# Fitting a Minibinder to a Sesamum Myb/SANT-like Protein

How does a small helical protein grip a surface that mixes oily side chains with positive charges? Nonpolar groups benefit from burial, while arginine and lysine need water or a polar partner. That is the problem posed by our site on a Myb/SANT-like domain-containing protein from Sesamum.

Target sequence: MANVVPGYRGNGEFQFLKMMAEEVEKGYIPGSTFRPESQVYVFRKFRAAFGAIYSDRFLRSRFKHLKKRYQEFSELLNQEGIYWNKKHNVVYGNETILRAKYRARFRNGVYIGEENFDLMCQIFESGVTFE

Starting minibinder, 84 residues: SAERAAIDALVAQLDAVDESGTADEDDAEAMEDFLDAVGKYLSPATATRIARAVLRDVERRPDTPFHRRIARRLRRLLRELRRR

Predicted starting complex, target first:
């Protein structure tokens, strides 16, 4: 029902990813721990935009799950016979692989890819972790 | 609206945990922190509508320890809100 999320601006996931990608771009060294001041800044900036209701623990949990999704999608795209139509954000190809490895993203007759994958790559290819 | 945003955030977290295939203590505590904040920062009427909507969503999901814990927390929030 509705890929229409009222107010794309209300989708915290995109904005959280964007804020993290901006901090990575500012000078995070690949392969190192995400700096404490950058983590504090991202959390403060997110709460300023979306409200004090978002605890540090909630945001760390979201980060953990976003990283898992990135890893799963990256591994899926490395499989032979798996293709991603970026324009429509649909993953297709070898049905046996998709059923075994990507069933959780099957919605309305199609496998849904990661709409924010470019941002995820910017953040997670550097090996960033929150402490 | 704050109500819609809170429901969306809670449902998105439930979806993320379900899609990962595993839930840990941090996932449950993150949800409970958010529900604590709903009760603290929002009016009783708004918090009640949020809790009811999310509880309906949780009750349609598979019967897992994670979903049972979150449902219990939501029911407790609703009881607390009735006393206010």
């Amino acid at each position: 029902m509705a890929n229409v999320v009222p107010g794309y601006r209300g989708n915290g996931e995109f904005q959280f990813l964007k804020m993290m990608a901006e901090e990575v771009e500012k000078g995070y060294i690949p392969g190192s721990t995400f700096r404490p001041e950058s983590q504090v800044y991202v959390f403060r900036k997110f709460r300023a935009a979306f409200g004090a209701i978002y605890s540090d623990r909630f945001l760390r949990s979201r980060f953990k799950h976003l990283k898992k999704r990135y890893q799963e999608f990256s591994e899926l795209l490395n499989q032979e016979g798996i293709y991603w139509n970026k324009k429509h954000n649909v993953v297709y190809g070898n049905e046996t692989i998709l059923r075994a490895k990507y069933r959780a993203r099957f919605r309305n007759g199609v496998y849904i890819g990661e709409e924010n994958f470019d941002l995820m790559c910017q953040i997670f290819e550097s090996g960033v972790t929150f402490e | 609206s704050a109500e819609r945003a809170a429901i969306d955030a809670l449902v998105a977290q439930l979806d993320a945990v379900d899609e990962s295939g595993t839930a840990d203590e941090d996932d449950a505590e993150a949800m409970e922190d958010f529900l604590d904040a709903v009760g603290k920062y929002l009016s009783p009427a708004t918090a009640t509508r949020i809790a009811r909507a999310v509880l309906r969503d949780v009750e349609r999901r598979p019967d897992t320890p994670f979903h049972r814990r979150i449902a219990r927390r939501l029911r407790r929030l609703l009881r607390e809100l009735r006393r206010r």

All structures and changes in binding here are computed predictions, not measurements. Each candidate is made from, and compared with, the best design so far, called the incumbent.

## 1. F34V

Problem: What happens when F34V trades an aromatic ring in binder helix 2 for a small branched side chain?

Solution: The candidate is a far poorer predicted binder. Phe34 rests against target Ile53, Tyr54 and Phe58, whereas the valine version finds no reliable placement. The starting design seems to depend on this ring.

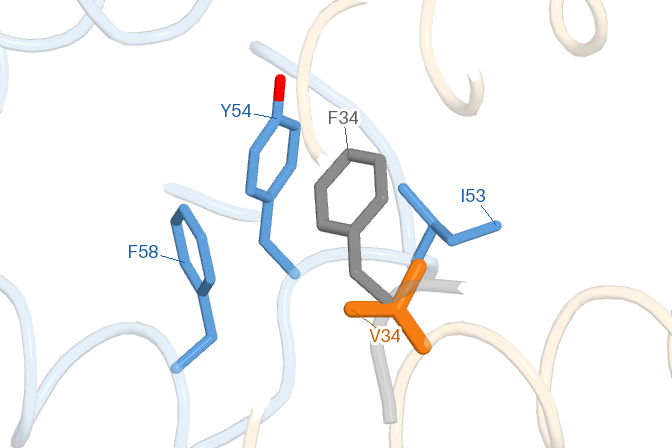
F34V beside target Ile53, Tyr54 and Phe58, with the old side chain gray, the new one orange and target residues blue. Only one of the repeated predictions is pictured each time, with dashes for its possible hydrogen bonds; some don't hold up in repeat predictions, and the text doesn't count them.

## 2. A30F

Problem: How does helix 2 take a ring in place of a methyl group, A30F?

Solution: A far poorer predicted binder results. Ala30 lies against target Arg57 and Phe58; with phenylalanine, no convincing complex emerges. Crowding is the likely cause.

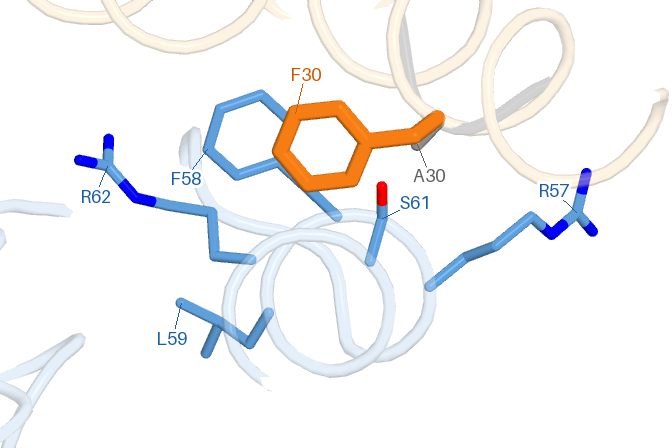
A30F laid onto the earlier design's pose, near target Arg57, Phe58 and Ser61.

## 3. E29Y

Problem: What does E29Y do by exchanging a helix 2 acid for an aromatic?

Solution: Predicted binding is about the same. Tyr29 keeps glutamate's packing against target Arg57 without its salt bridge, and binder Asp33 lets go of target Ser55. That bridge appears dispensable.

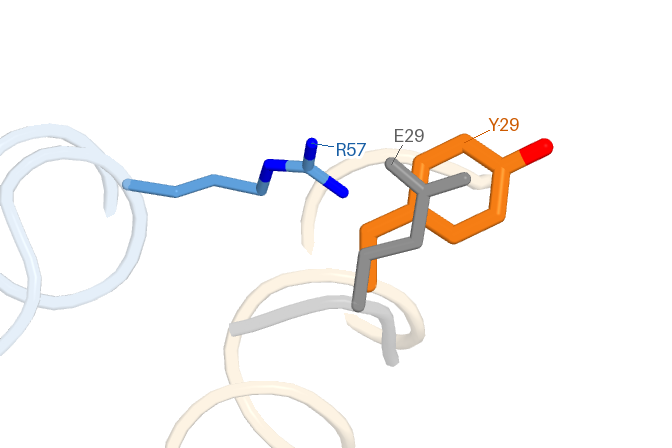
E29Y beside target Arg57.

## 4. D27N+F34L

Problem: What if D27N+F34L neutralizes an acid and makes an aromatic position aliphatic, both in helix 2?

Solution: This is a much poorer predicted binder. Asn27 retains a hydrogen bond to target Ser61 but loses the Lys64 salt bridge and the His65 contacts. Leu34 reaches only target Phe58. The binder shifts, and its Asp24 also parts from target Lys64. Either replacement could be responsible.

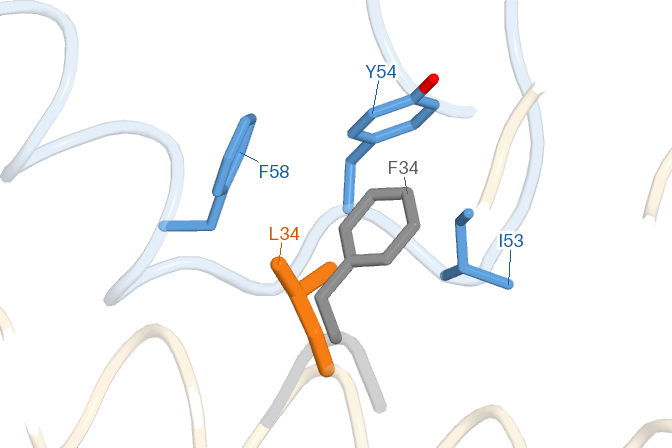
F34L with target Ile53, Tyr54 and Phe58.

## 5. E29D+Y41I

Problem: E29D+Y41I shortens an acid and swaps tyrosine for isoleucine in helix 2. What follows?

Solution: The candidate is a comparable predicted binder. Asp29 preserves the salt bridge to target Arg57, and Ile41 touches target Ile53 as well as Ala52. Binder Asp33 loses target Ser55, so small effects may cancel.

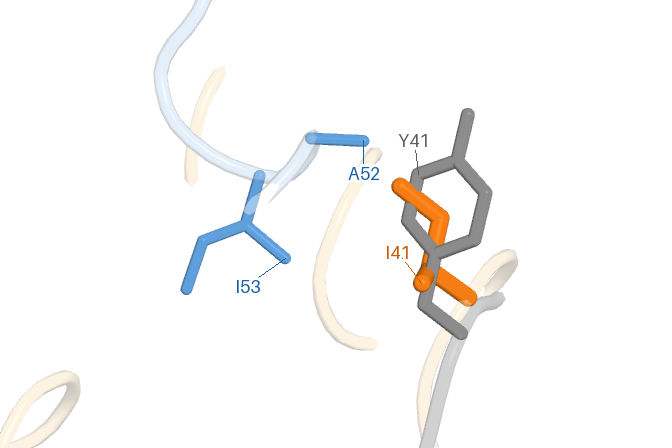
Y41I beside target Ala52 and Ile53.

## 6. V17N

Problem: How does a polar amide fare in helix 1 with V17N?

Solution: It makes a poorer predicted binder. Valine's packing against target His65 becomes a hydrogen bond, and binder Ala30 loses touch with target Phe58. The new bond may not repay the cost of taking an amide out of water.

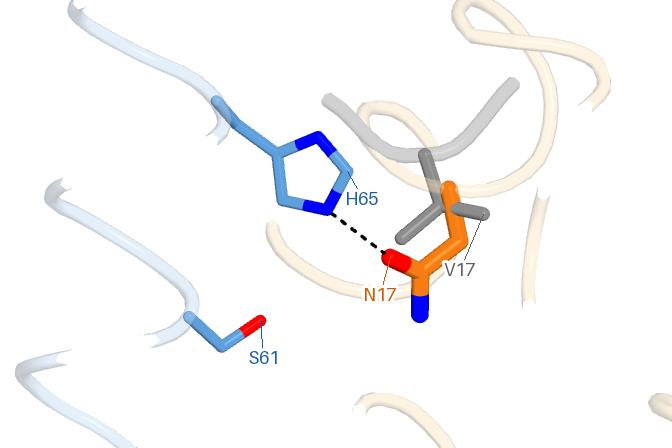
V17N near target Ser61 and His65.

## 7. D26Q

Problem: Does removing a helix 2 charge through D26Q matter?

Solution: Predicted binding hardly changes. Both side chains only graze target Arg57 and Lys64, so there is probably little to lose. The starting design remains the incumbent.

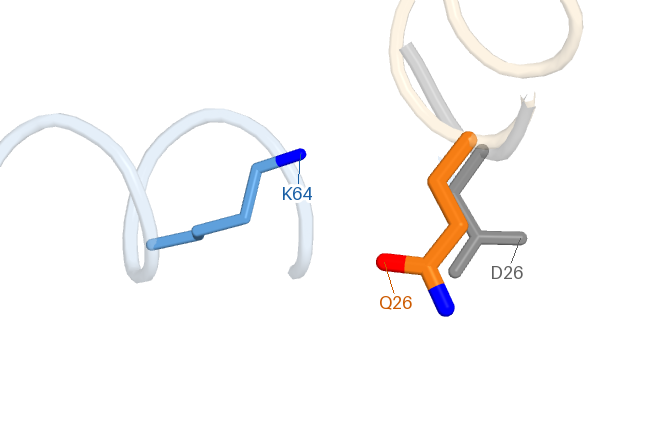
D26Q near target Lys64.

## 8. A9M+E29L

Problem: What comes of A9M+E29L, which lengthens a helix 1 side chain and makes a helix 2 position nonpolar?

Solution: We get a better predicted binder, and both replacements carry forward. Ala9 scarcely reaches the target, but Met9 nestles among its Gly12, Phe46, Tyr54, Phe58 and Arg62. Leu29 leans on target Arg57 without the salt bridge.

The binder shifts: its Ala12 and Gln13 engage target Arg62, and its Leu42 meets target Ile53, while some polar links elsewhere disappear. Flexible methionine suits an aromatic hollow and plausibly drives the gain, although neither replacement is tested alone.

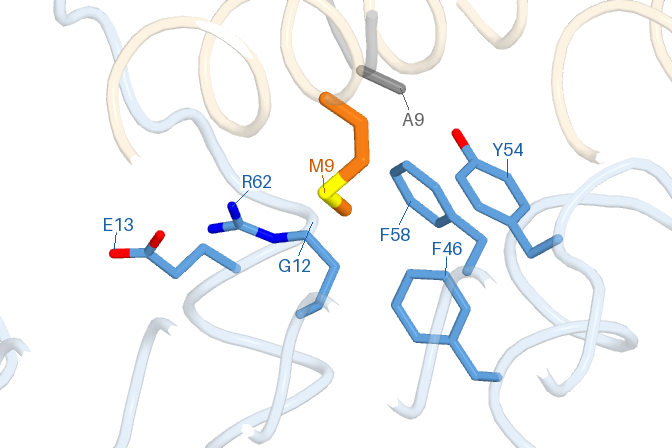
A9M among target Gly12, Phe46, Tyr54, Phe58 and Arg62.

## 9. D27F+F34Y

Problem: In helix 2, D27F+F34Y turns an acid into a ring and adds a hydroxyl to an existing ring. With what result?

Solution: The pair yields a far poorer predicted binder. Phe27 touches target Ser61 but forfeits aspartate's salt bridge to Lys64 and hydrogen bond to His65. Tyr34 keeps phenylalanine's partners, so suspicion falls on position 27, though the hydroxyl could also carry a cost.

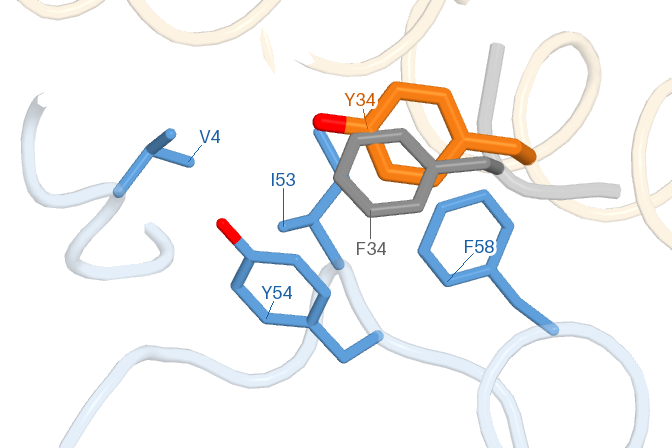
F34Y with target Val4, Ile53, Tyr54 and Phe58.

## 10. D15N

Problem: What happens when D15N converts a helix 1 acid to its amide?

Solution: The candidate is neither a better nor a poorer predicted binder. Asp15 pairs with target Arg9, whereas Asn15 has no lasting partner, and binder Met9 loses target Phe46. Perhaps water already screens that salt bridge.

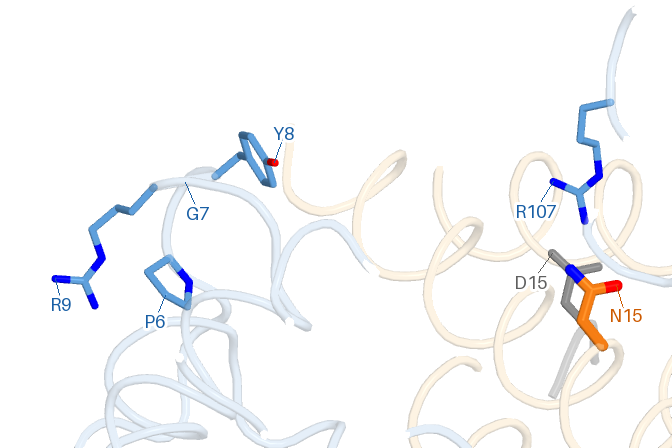
D15N near target Tyr8, Arg9 and Arg107.

## 11. S20A+Y41M

Problem: How does S20A+Y41M fare, removing a helix 1 hydroxyl and placing methionine in helix 2?

Solution: Predicted binding stays level. Ala20 still contacts target Lys68, though a backbone hydrogen bond goes. Met41 covers target Ala52 and Ile53 as the incumbent's tyrosine does, suggesting that the ring is optional.

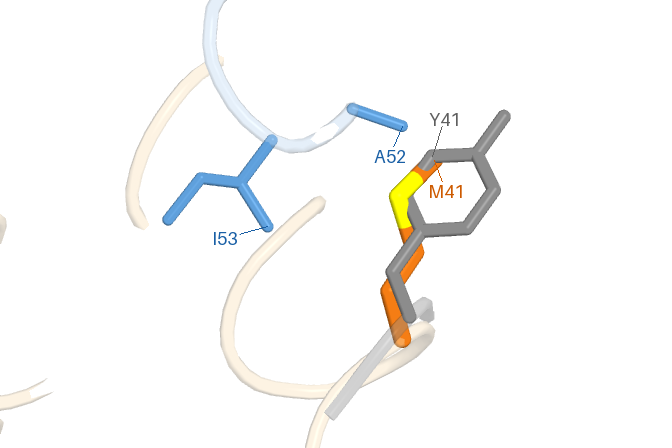
Y41M beside target Ala52 and Ile53.

## 12. E19D

Problem: Does the length of a helix 1 acid matter when E19D shortens it?

Solution: This is a similar predicted binder. Asp19 stays against target Ala104 and adds a hydrogen bond to target Tyr8, while binder Ser20 leaves target Lys68. The exchange looks roughly even.

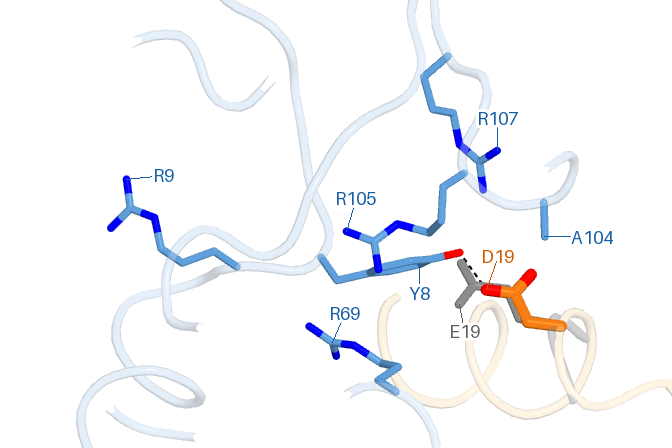
E19D near target Tyr8, Ala104, Arg105 and Arg107.

## 13. A30Y

Problem: What does A30Y bring to helix 2 with its hydroxyl-bearing ring?

Solution: It produces a far poorer predicted binder. Alanine's fit against target Arg57 and Phe58 gives way to an uncertain docking. As with phenylalanine, bulk is the probable obstacle.

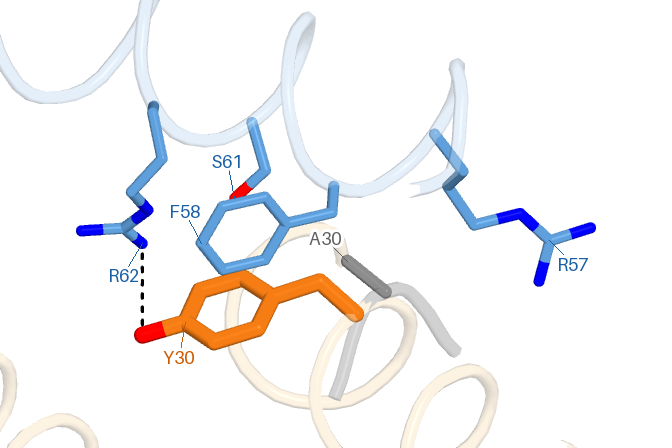
A30Y with target Arg57, Phe58, Ser61 and Arg62.

## 14. V38M

Problem: What if V38M gives helix 2 a longer, unbranched side chain?

Solution: The candidate is a better predicted binder and becomes the incumbent. Both residues merely brush target Ile53 in this comparison, and binder Ser20 loses target Lys68, so the contacts do not explain the gain. Methionine's greater preference for helices is one possibility.

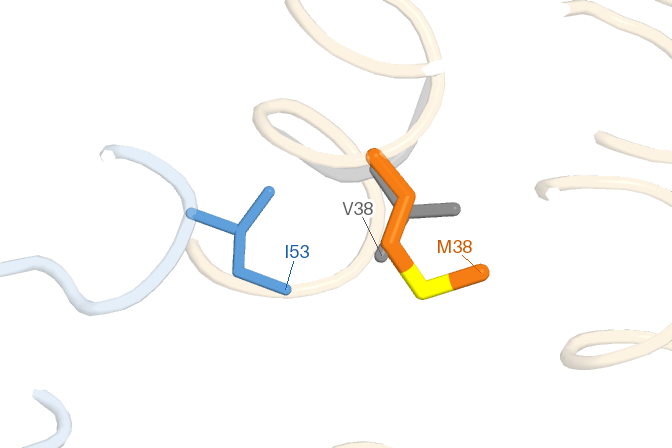
V38M beside target Ile53.

## 15. A30Q

Problem: How does a flexible, polar side chain do in helix 2 with A30Q?

Solution: Glutamine makes a much poorer predicted binder. Where alanine tucks against target Arg57 and Phe58, no dependable arrangement remains. Rings and amide alike fare badly, which points to size as the constraint.

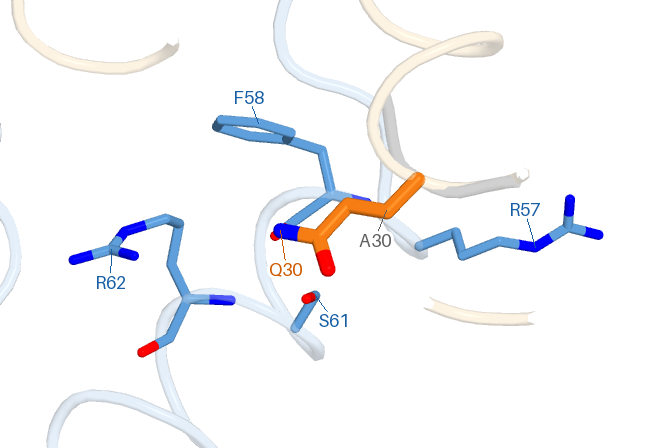
A30Q laid onto the earlier design's pose, near target Arg57, Phe58 and Ser61.

## 16. F34V

Problem: What does F34V do in helix 2 now that the incumbent carries A9M+E29L+V38M?

Solution: This time it gives a better predicted binder and is kept. Val34 holds the ring's partners, target Ile53, Tyr54 and Phe58. Binder Asp33 trades packing against target Arg57 for packing and a hydrogen bond with Ser55, and binder Glu19 leaves target Ala104 for a salt bridge with Arg105.

The reversal from candidate 1 shows that context matters. Perhaps binder Met9 now anchors the aromatic patch, letting a smaller residue settle nearby, but the earlier replacements' roles are not separated.

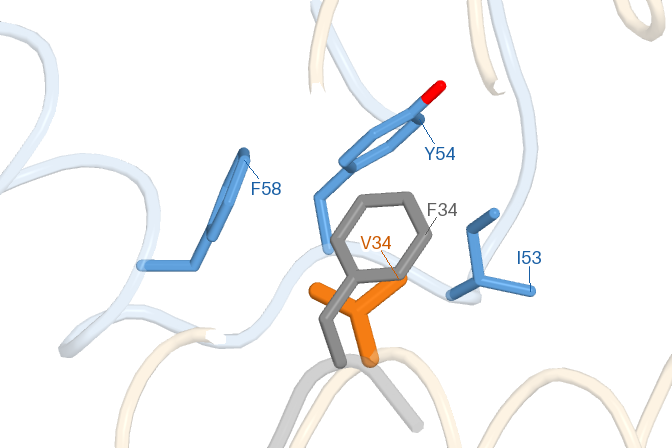
F34V with target Ile53, Tyr54 and Phe58.

## 17. A5S

Problem: What follows when A5S adds a hydroxyl early in helix 1?

Solution: Predicted binding is essentially unchanged, and the incumbent stays. Serine sits against target Phe50 just as alanine does, so either small residue seems acceptable.

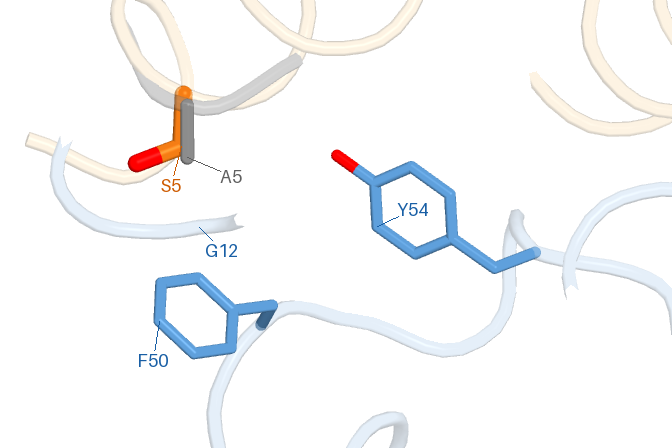
A5S near target Gly12, Phe50 and Tyr54.

## What this target wants

The overall best carries A9M+E29L+F34V+V38M and is a far better predicted binder than the start.

Final sequence: SAERAAIDMLVAQLDAVDESGTADEDDALAMEDVLDAMGKYLSPATATRIARAVLRDVERRPDTPFHRRIARRLRRLLRELRRR

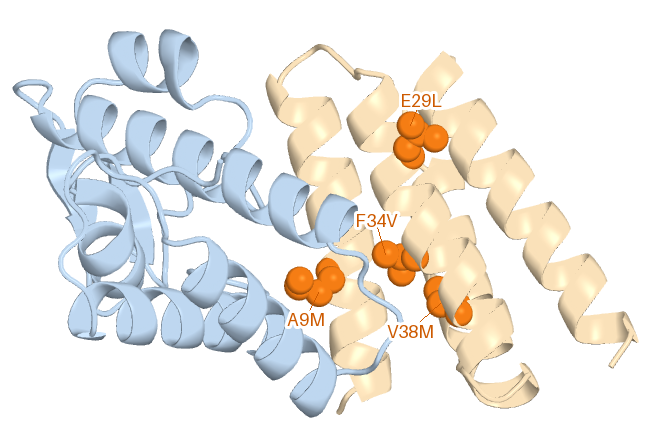
The final complex, target pale blue and binder pale orange, with side chains that differ from the start as orange spheres.

The predictions favor a nonpolar center. Binder Met9 reaches target Phe46, Tyr54 and Phe58, while binder Val34 and Met38 lie against target Ile53 in the final model. Position 34 suits a hydrophobic residue, with valine favored only once the other replacements are present. Position 30 should stay as small as alanine.

Around that center, the models favor keeping binder Asp27 facing target Lys64 and His65, although it is never replaced alone. Binder Gln13, Asp24 and Asp33 supply further polar contacts, untested by replacement. Binder positions 5, 15, 19, 20, 26, 29 and 41 tolerate the changes tried.

The predictions argue against bulk at position 30, asparagine for valine at 17, and assuming that a replacement behaves alike in every design.